User: The target is Peptidase S24/S26A/S26B/S26C domain-containing protein, from Streptococcus.

Target sequence: MSKEIREKDHRKQIVKQDKRPTKRVSIYAKADAQGFELSEVPVDCLDYPVPIPVHDIAFKVVGDSLQPSFFDDEVIFVIKDSILRTGDICIVQLKCQYHVMKVSQNRDNGDILLNSLNSSKVPNTLSEKDDFTIFGKVVLM

Starting minibinder: NESERYKELIKEMLKKLKKMEPYFENDEEYEKLKEEINEILQKDPKYFTKETFKYFKKKYIEFKPEFIRKKLLAELQ

Structure prediction before any mutation:
């Protein structure tokens, strides 16, 4: 490690790094592949090392249904009003529930598709004809 | 076969860690974790247990915030 650098001031206190600082992150949903609800109040809180990505809301993955894309206990950060591209992971609202889906494109006709991360659950593809709303994009996967 | 399932999950975890490699050059703890996973993947199937998977999962989750930090810093440059 290189030597510490002093600022040019009267008497600069050398910053000693013990541990990375943290911020409280509020969790508003416990995400899985079956579909989940958003809470109006935090359902969990945790200390997360800074810097934290710009985000509108955070979820925690619970269980193994999103494996291997996301492991149990992972935090996912979501930003709203973002442009989606092939390969992105997004959160969609379908009726009263939210789902984690991957953006893809139909090779034959170019249509945009959303695929479940767990192919063993429910009709696991949504197309432009389905009645869903894009809630947001998962950032920094 | 439960052992085989845990082996595959640990392999996927290693793949995820390898994608982080450009951000962790010369990081002693990262290299140690990668080495531990590579070593276990060469072992007898009896070592692919729920406990082994949970150990490595905890380590992976602990590295995720540091990966986020390094990636965000790289984007500023």
């Amino acid at each position: 490690m290189s030597k510490e650098i002093r600022e040019k001031d009267h008497r600069k206190q050398i910053v000693k790094q013990d541990k990375r600082p943290t911020k409280r992150v509020s969790i508003y949903a416990k995400a899985d592949a079956q579909g989940f609800e958003l809470s109006e109040v935090p359902v969990d809180c945790l200390d997360y090392p800074v810097p934290i990505p710009v985000h509108d809301i955070a979820f925690k993955v619970v269980g193994d249904s999103l494996q291997p894309s996301f492991f149990d206990d992972e935090v996912i950060f979501v930003i709203k009003d973002s442009i989606l591209r092939t390969g992105d992971i997004c959160i969609v609202q379908l009726k009263c529930q939210y789902h984690v889906m991957k953006v893809s494109q139909n090779r034959d006709n170019g249509d945009i598709l959303l695929n479940s991360l767990n192919s063993s659950k429910v009709p696991n593809t949504l197309s432009e004809k389905d009645d869903f709303t894009i809630f947001g994009k998962v950032v920094l996967m | 076969n439960e052992s085989e399932r845990y082996k595959e999950l640990i392999k996927e975890m290693l793949k995820k860690l390898k994608k982080m490699e450009p951000y962790f050059e010369n990081d002693e703890e990262y290299e140690k974790l990668k080495e531990e996973i590579n070593e276990i993947l060469q072992k007898d199937p009896k070592y692919f247990t729920k406990e082994t998977f949970k150990y490595f999962k905890k380590k992976y989750i602990e590295f995720k915030p540091e990966f986020i930090r390094k990636k965000l810093l790289a984007e500023l440059q």

All structures and effects of sequence changes here are computed predictions, not measurements.

Would p.Met13Phe/p.Leu72Phe strengthen how the binder grips the target?

Expert: No, the predicted grip is far weaker. In the binder's first helix, Phe13 meets target Phe71 as methionine does. In its third, Phe72 keeps target Pro51 but loses Leu140. The pose shifts, and binder Tyr60 leaves target Phe71. The rings may be too bulky, though neither is tested alone.

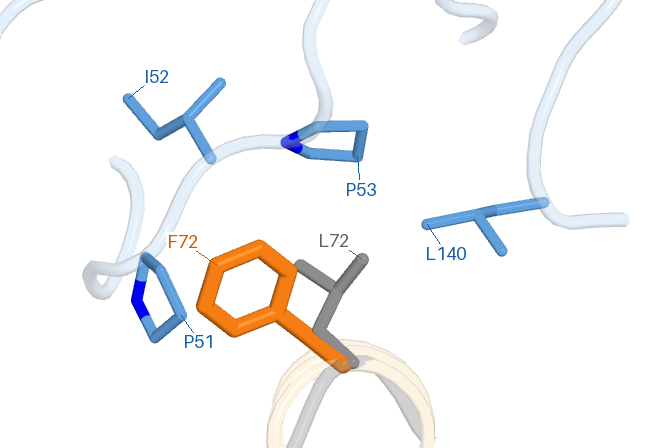
Close-up of p.Leu72Phe, with the old side chain gray, the new one orange, and target Pro51, Ile52, Pro53 and Leu140 blue. In every panel, a dashed line is a polar contact in that particular model; a bond that most other predictions lack is treated as absent in the text.

User: Does p.Met13Arg/p.Lys16His give better affinity than the running best, still the starting design?

Expert: No, much poorer predicted affinity, and the binder cannot be placed reliably. Originally, binder Met13 and Lys16 both touch target Phe71, and Lys16 hydrogen-bonds to the backbone of target Ser69. Charge at 13 or shorter reach at 16 could disrupt that patch.

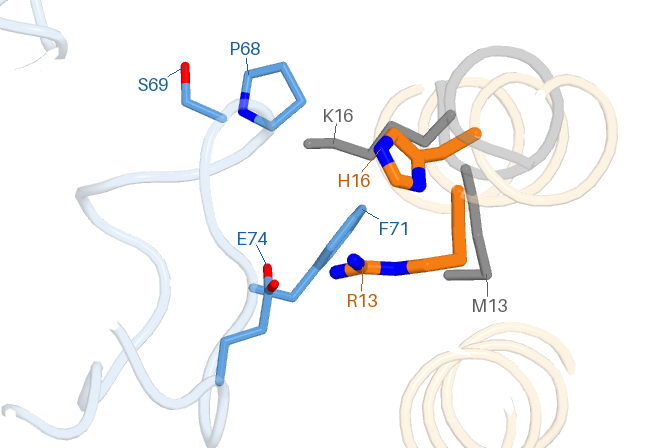
The p.Met13Arg/p.Lys16His variant laid onto the earlier pose, beside target Pro68, Ser69, Phe71 and Glu74.

User: Is binding worse or better with p.Phe53Tyr/p.Glu75Arg?

Expert: Worse, by prediction. Binder Tyr53, in the third helix, retains target Phe71 and adds a hydrogen bond to target Gln67, while position 75 only grazes target Leu140 either way. These contacts don't explain the decline, but an added hydrogen bond evidently guarantees no gain.

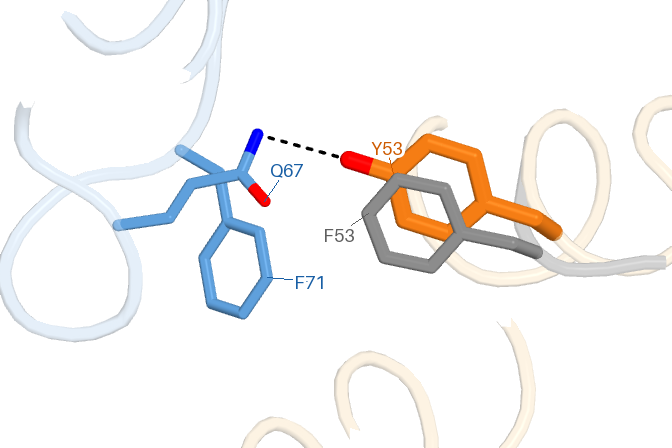
The p.Phe53Tyr change beside target Gln67 and Phe71.

User: Rate p.Glu12Ala as positive, negative, or null for affinity.

Expert: Null, the prediction suggests. Alanine rests against target Pro68 just as glutamate does, so this first-helix contact probably needs no negative charge.

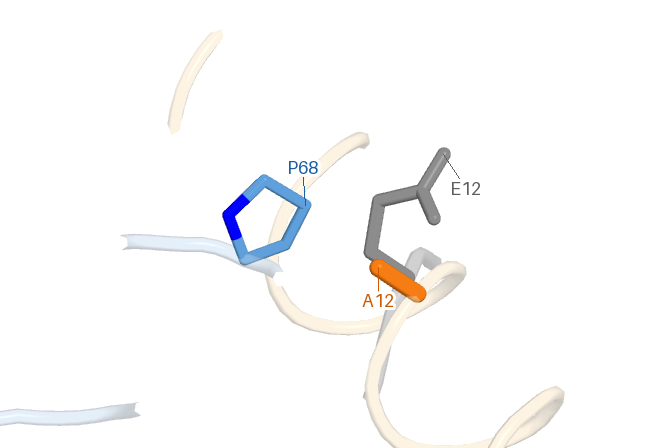
The p.Glu12Ala change beside target Pro68.

User: Would p.Arg5Lys strengthen the grip?

Expert: No, modelled binding stays roughly where it is. Binder Arg5 forms a salt bridge with target Asp64, which lysine scarcely reaches. That first-helix bridge appears to contribute little.

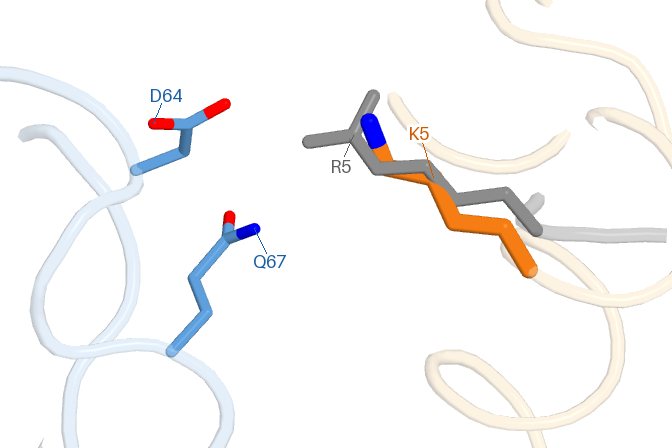
The p.Arg5Lys change with target Asp64 and Gln67.

User: Does p.Ile61Val/p.Leu76Gln give better affinity than the running best has?

Expert: Yes, better predicted affinity, and this variant becomes the running best. In the third helix, the smaller Val61 keeps isoleucine's contacts with target Asp73 and Glu74. Position 76 has no lasting target contact before or after. The contacts reveal neither which change helps nor why.

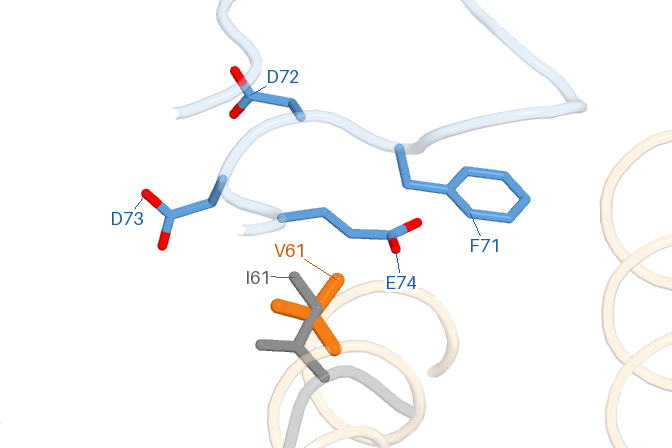
The p.Ile61Val change with target Phe71, Asp72, Asp73 and Glu74.

User: Is binding worse or better with p.Val61Leu/p.Pro65Lys?

Expert: Better, as modelled, so both carry forward. Binder Leu61 still lies against target Asp73 and Glu74, and Lys65 takes proline's place on target Tyr48 and Pro49, all strand residues.

The pose shifts. Binder Phe67 and Ile68 gain target Met141, and binder Lys64 settles against target Glu74. Meanwhile binder Ile68 and Lys71 leave target Leu140, and binder Arg69 leaves target Pro51. Proline lacks the backbone hydrogen that helices use for bonding, so replacing it may let the third helix sit better, but Leu61 could also contribute.

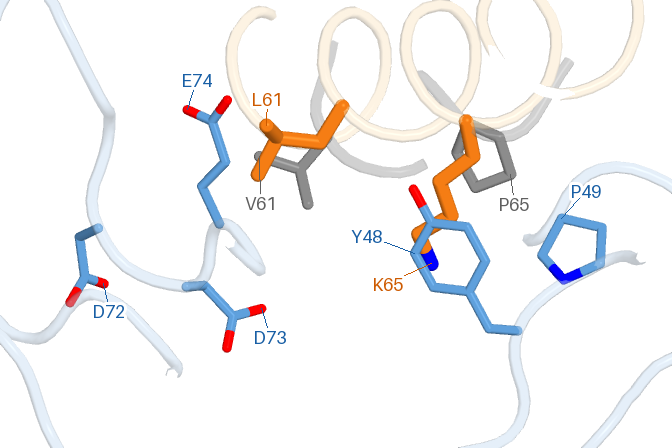
The p.Val61Leu/p.Pro65Lys changes, with the old binder laid onto the new pose, near target Tyr48, Pro49, Asp73 and Glu74.

User: Rate p.Glu12Gly/p.Phe67Ile as positive, negative, or null.

Expert: Strongly negative for predicted affinity. Binder Gly12 loses target Pro68, and binder Ile67 loses target Met141. The binder moves, breaking its Lys16 hydrogen bond to target Ser69 and its Lys57 salt bridge to target Asp72. New contacts, including a bridge from binder Glu62 to target Arg20, do not compensate. Unlike the tolerated alanine, glycine has no side chain and tends to loosen helices, but losing the ring at 67 may matter as much.

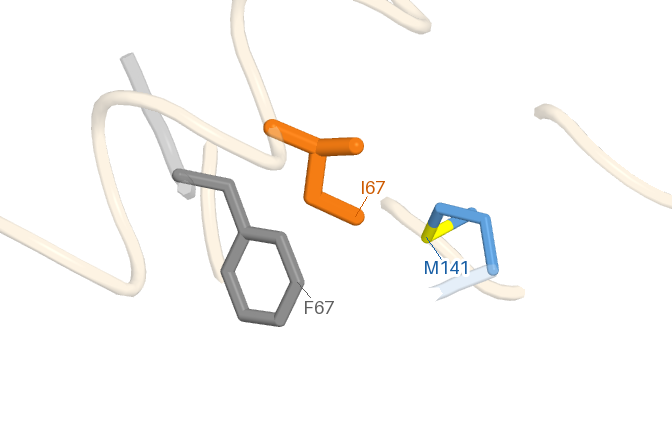
The p.Phe67Ile change beside target Met141.

User: Would p.Arg69Glu/p.Leu73Phe tighten the binder's hold?

Expert: No, the computed hold is far weaker, with no dependable pose. In the running best, binder Arg69 touches target Val50 and the likewise positive Arg20, while binder Leu73 touches target Pro51. Glutamate might seem a better partner for that arginine, yet the pair fares badly. Phe73 could crowd the target's loop, though the two effects cannot be separated.

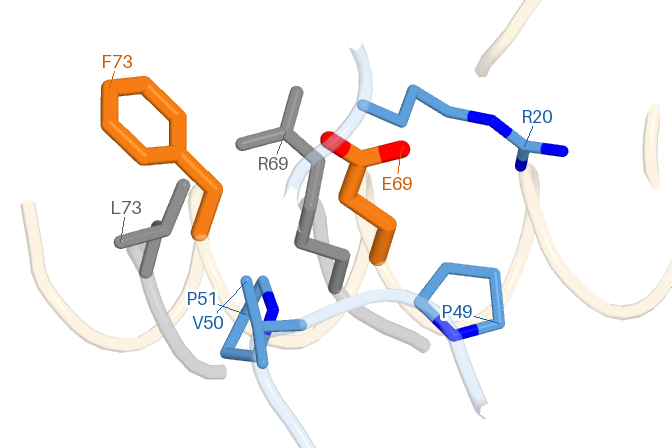
The p.Arg69Glu/p.Leu73Phe changes with target Arg20, Pro49, Val50 and Pro51.

User: Does p.Tyr55Lys/p.Tyr60Leu improve affinity over the running best?

Expert: No, predicted affinity is about equal. Binder position 55 gives up target Asp9. Leu60 preserves tyrosine's contact with target Phe71, which binder Lys16 now also touches. Neither third-helix tyrosine seems essential.

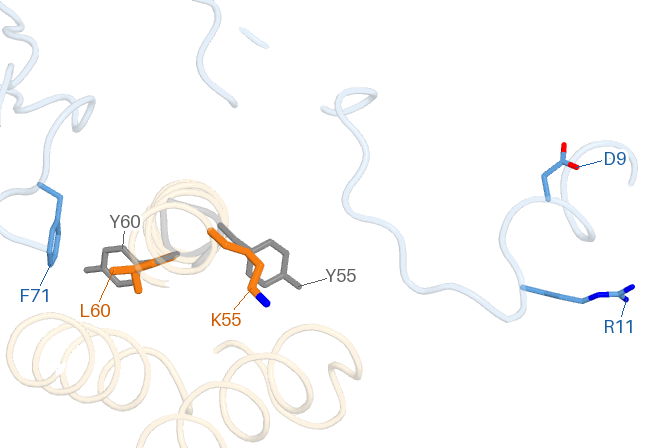
The p.Tyr55Lys/p.Tyr60Leu changes with target Asp9, Arg11 and Phe71.

User: Is binding worse or better with p.Lys71Ile?

Expert: Worse, in the prediction. Binder Lys71 lies along target Met141 and hydrogen-bonds to its backbone. Isoleucine's side chain cannot make that bond and meets target Leu140 instead. Binder Phe67, Ile68 and Leu72 all lose Met141 too, suggesting that lysine holds the target's last residue against this hydrophobic cluster.

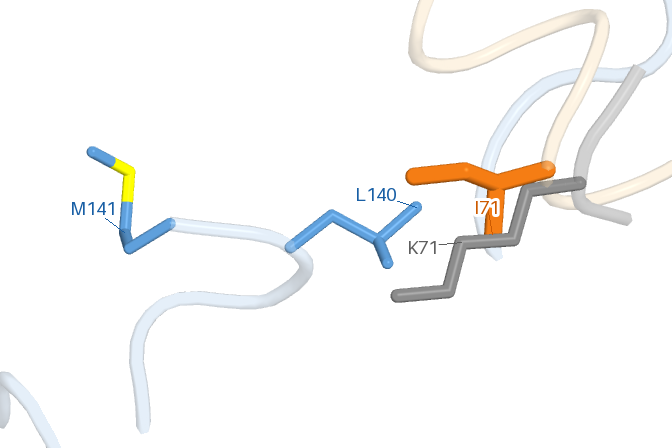
The p.Lys71Ile change beside target Leu140 and Met141.

User: Rate p.Glu29Ala/p.Lys59Leu as positive, negative, or null.

Expert: Null for expected affinity. Neither original residue engages the target steadily, whereas Ala29 reaches target Gln13 and Leu59 reaches target His10. Other binder residues gain target His10 and Ile14 as well, so extra contact with this early stretch of the target seems to offer little.

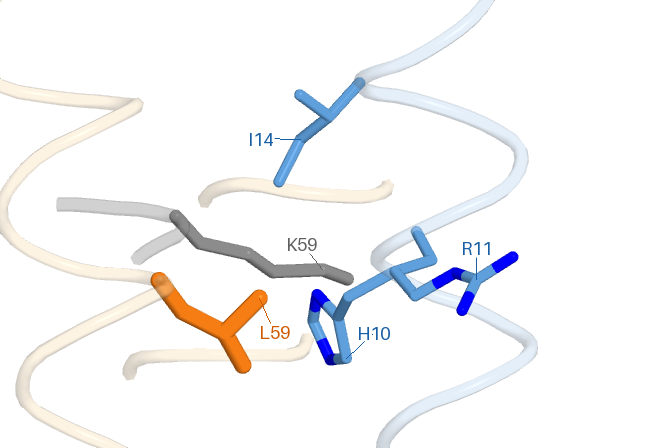
The p.Lys59Leu change with target His10, Arg11 and Ile14.

User: Would p.Met13Ile strengthen the grip?

Expert: Yes, it strengthens predicted binding and joins the running best. Binder Ile13 keeps methionine's contact with target Phe71, and binder Lys16 gains that ring too. The same Lys16 contact appears without benefit in p.Tyr55Lys/p.Tyr60Leu, so a likelier explanation is that compact, less flexible isoleucine fits the ring more snugly.

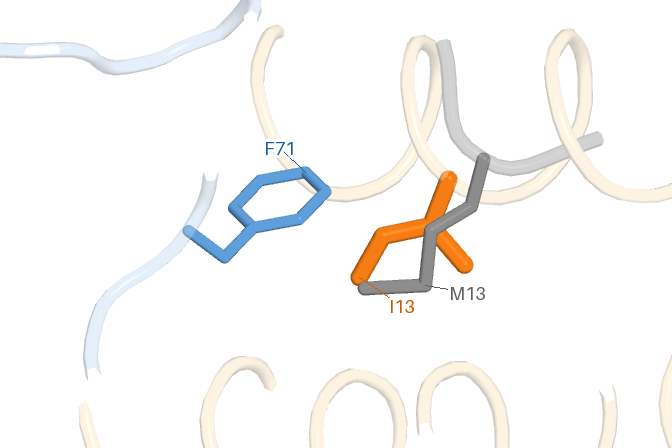
The p.Met13Ile change beside target Phe71.

User: Does p.Glu62Ala/p.Arg69Ala give better affinity than this running best?

Expert: No, about equal computed affinity. Binder position 62 has no stable target partner either way. Ala69 removes the positive charge near target Arg20 and trades target Val50 for Pro49, while binder Lys65 gains a hydrogen bond to the backbone of target Asp47. Gains and losses may cancel.

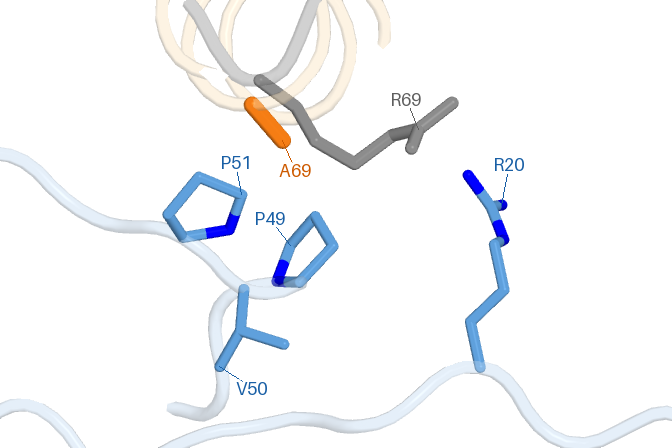
The p.Arg69Ala change with target Arg20, Pro49, Val50 and Pro51.

User: Is binding worse or better with p.Glu29Ile?

Expert: Neither; predicted binding is essentially unchanged. This second-helix position makes no persistent target contact with either side chain, so the added hydrophobic surface probably goes unused.

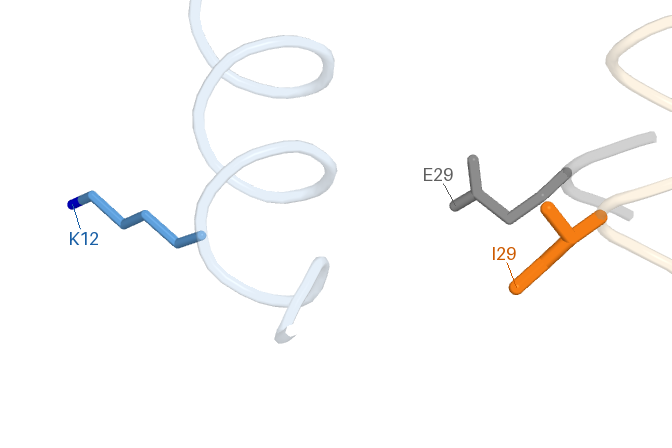
The p.Glu29Ile change with target Lys12.

User: Rate p.Arg69Lys as positive, negative, or null for affinity.

Expert: Negative, according to the prediction. Lysine keeps the charge but moves from target Val50 to Pro51. Binder Glu62 gains a salt bridge to target Arg20, while binder Leu61 loses target Asp73. Since alanine is tolerated at 69, the cost may come from this rearrangement rather than from any need for arginine.

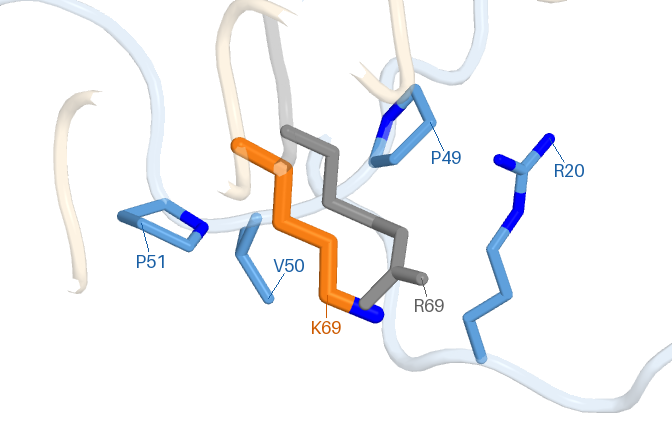
The p.Arg69Lys change with target Arg20, Pro49, Val50 and Pro51.

User: Would p.Lys71Leu strengthen the binder's hold?

Expert: No, it weakens the modelled hold. Binder Leu71 loses the hydrogen bond to target Met141 and only brushes target Leu140. Binder Phe67 and Ile68 also lose Met141, and binder Leu61 loses target Asp73. This echoes isoleucine and supports a role for lysine's hydrogen-bonding tip.

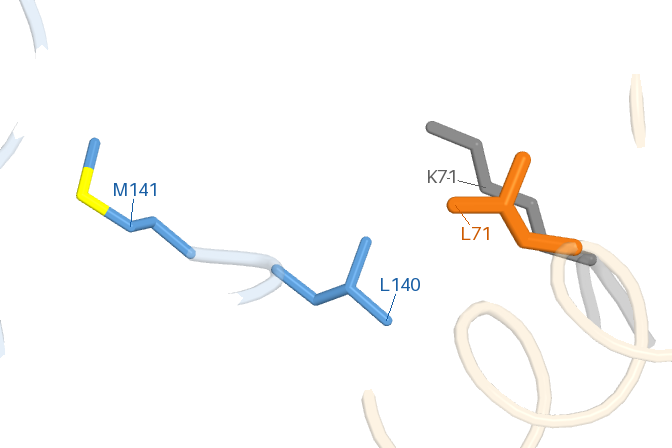
The p.Lys71Leu change beside target Leu140 and Met141.

User: Does p.Asn38Glu/p.Arg69Ala give better affinity than the running best has?

Expert: No, predicted affinity is about the same. Position 38, in the second helix, has no steady hold on the target in either form. Binder Ala69 again swaps target Val50 for Pro49, and removing the like charge near target Arg20 again brings no evident gain.

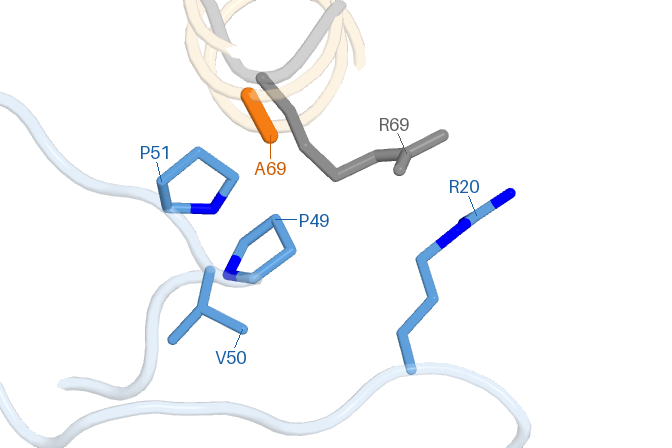
The p.Arg69Ala change near target Arg20, Pro49, Val50 and Pro51.

User: Which design is best overall?

Expert: The one carrying p.Met13Ile/p.Ile61Leu/p.Pro65Lys/p.Leu76Gln relative to the start. It is predicted to bind far better than the starting design, with a confidently modelled interface.

Its sequence: NESERYKELIKEILKKLKKMEPYFENDEEYEKLKEEINEILQKDPKYFTKETFKYFKKKYLEFKKEFIRKKLLAEQQ

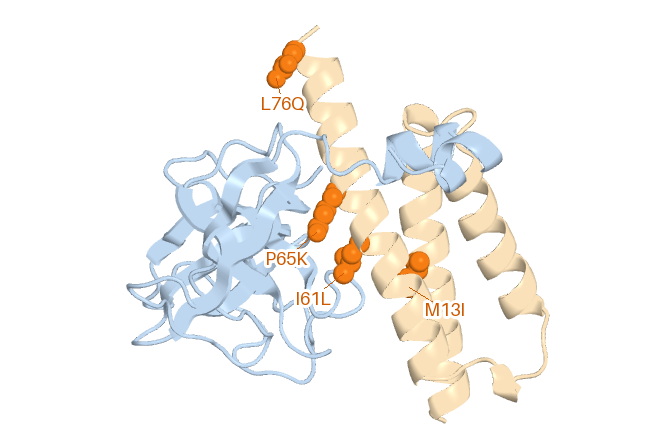
The whole final complex, with the target pale blue, the binder pale orange, and side chains that differ from the start as orange spheres.

User: What does this target want from a binder?

Expert: The predictions favor hydrophobic cover on two patches, with polar bonds around them. The first centers on target Phe71, surrounded by binder Ile13, Lys16, Phe53, Lys57 and Tyr60. Isoleucine at 13 is the only improvement traced to a single change, and leucine appears acceptable at 60. Binder Lys16 bonds to the target loop's backbone, while binder Lys57 and Lys64 pair with target Asp72 and Glu74. Binder Leu61 supplies an aliphatic contact alongside.

The second spans target Tyr48 to Pro53, plus Met141. Here the predictions favor hydrophobic binder residues Phe67, Ile68, Leu72 and Leu73, with Lys71 bonding to the backbone of target Met141. Lysine in place of proline at 65 belongs to a favorable pair of changes.

They disfavor isoleucine or leucine at binder position 71 and lysine at 69. Phenylalanine at 13, 72 or 73, Gly12, Arg13, His16, Tyr53, Ile67, Glu69 and Arg75 also warrant caution, though each appears only in a pair. The changes tried at 5, 29, 38, 55, 59 and 62 leave predicted binding about the same.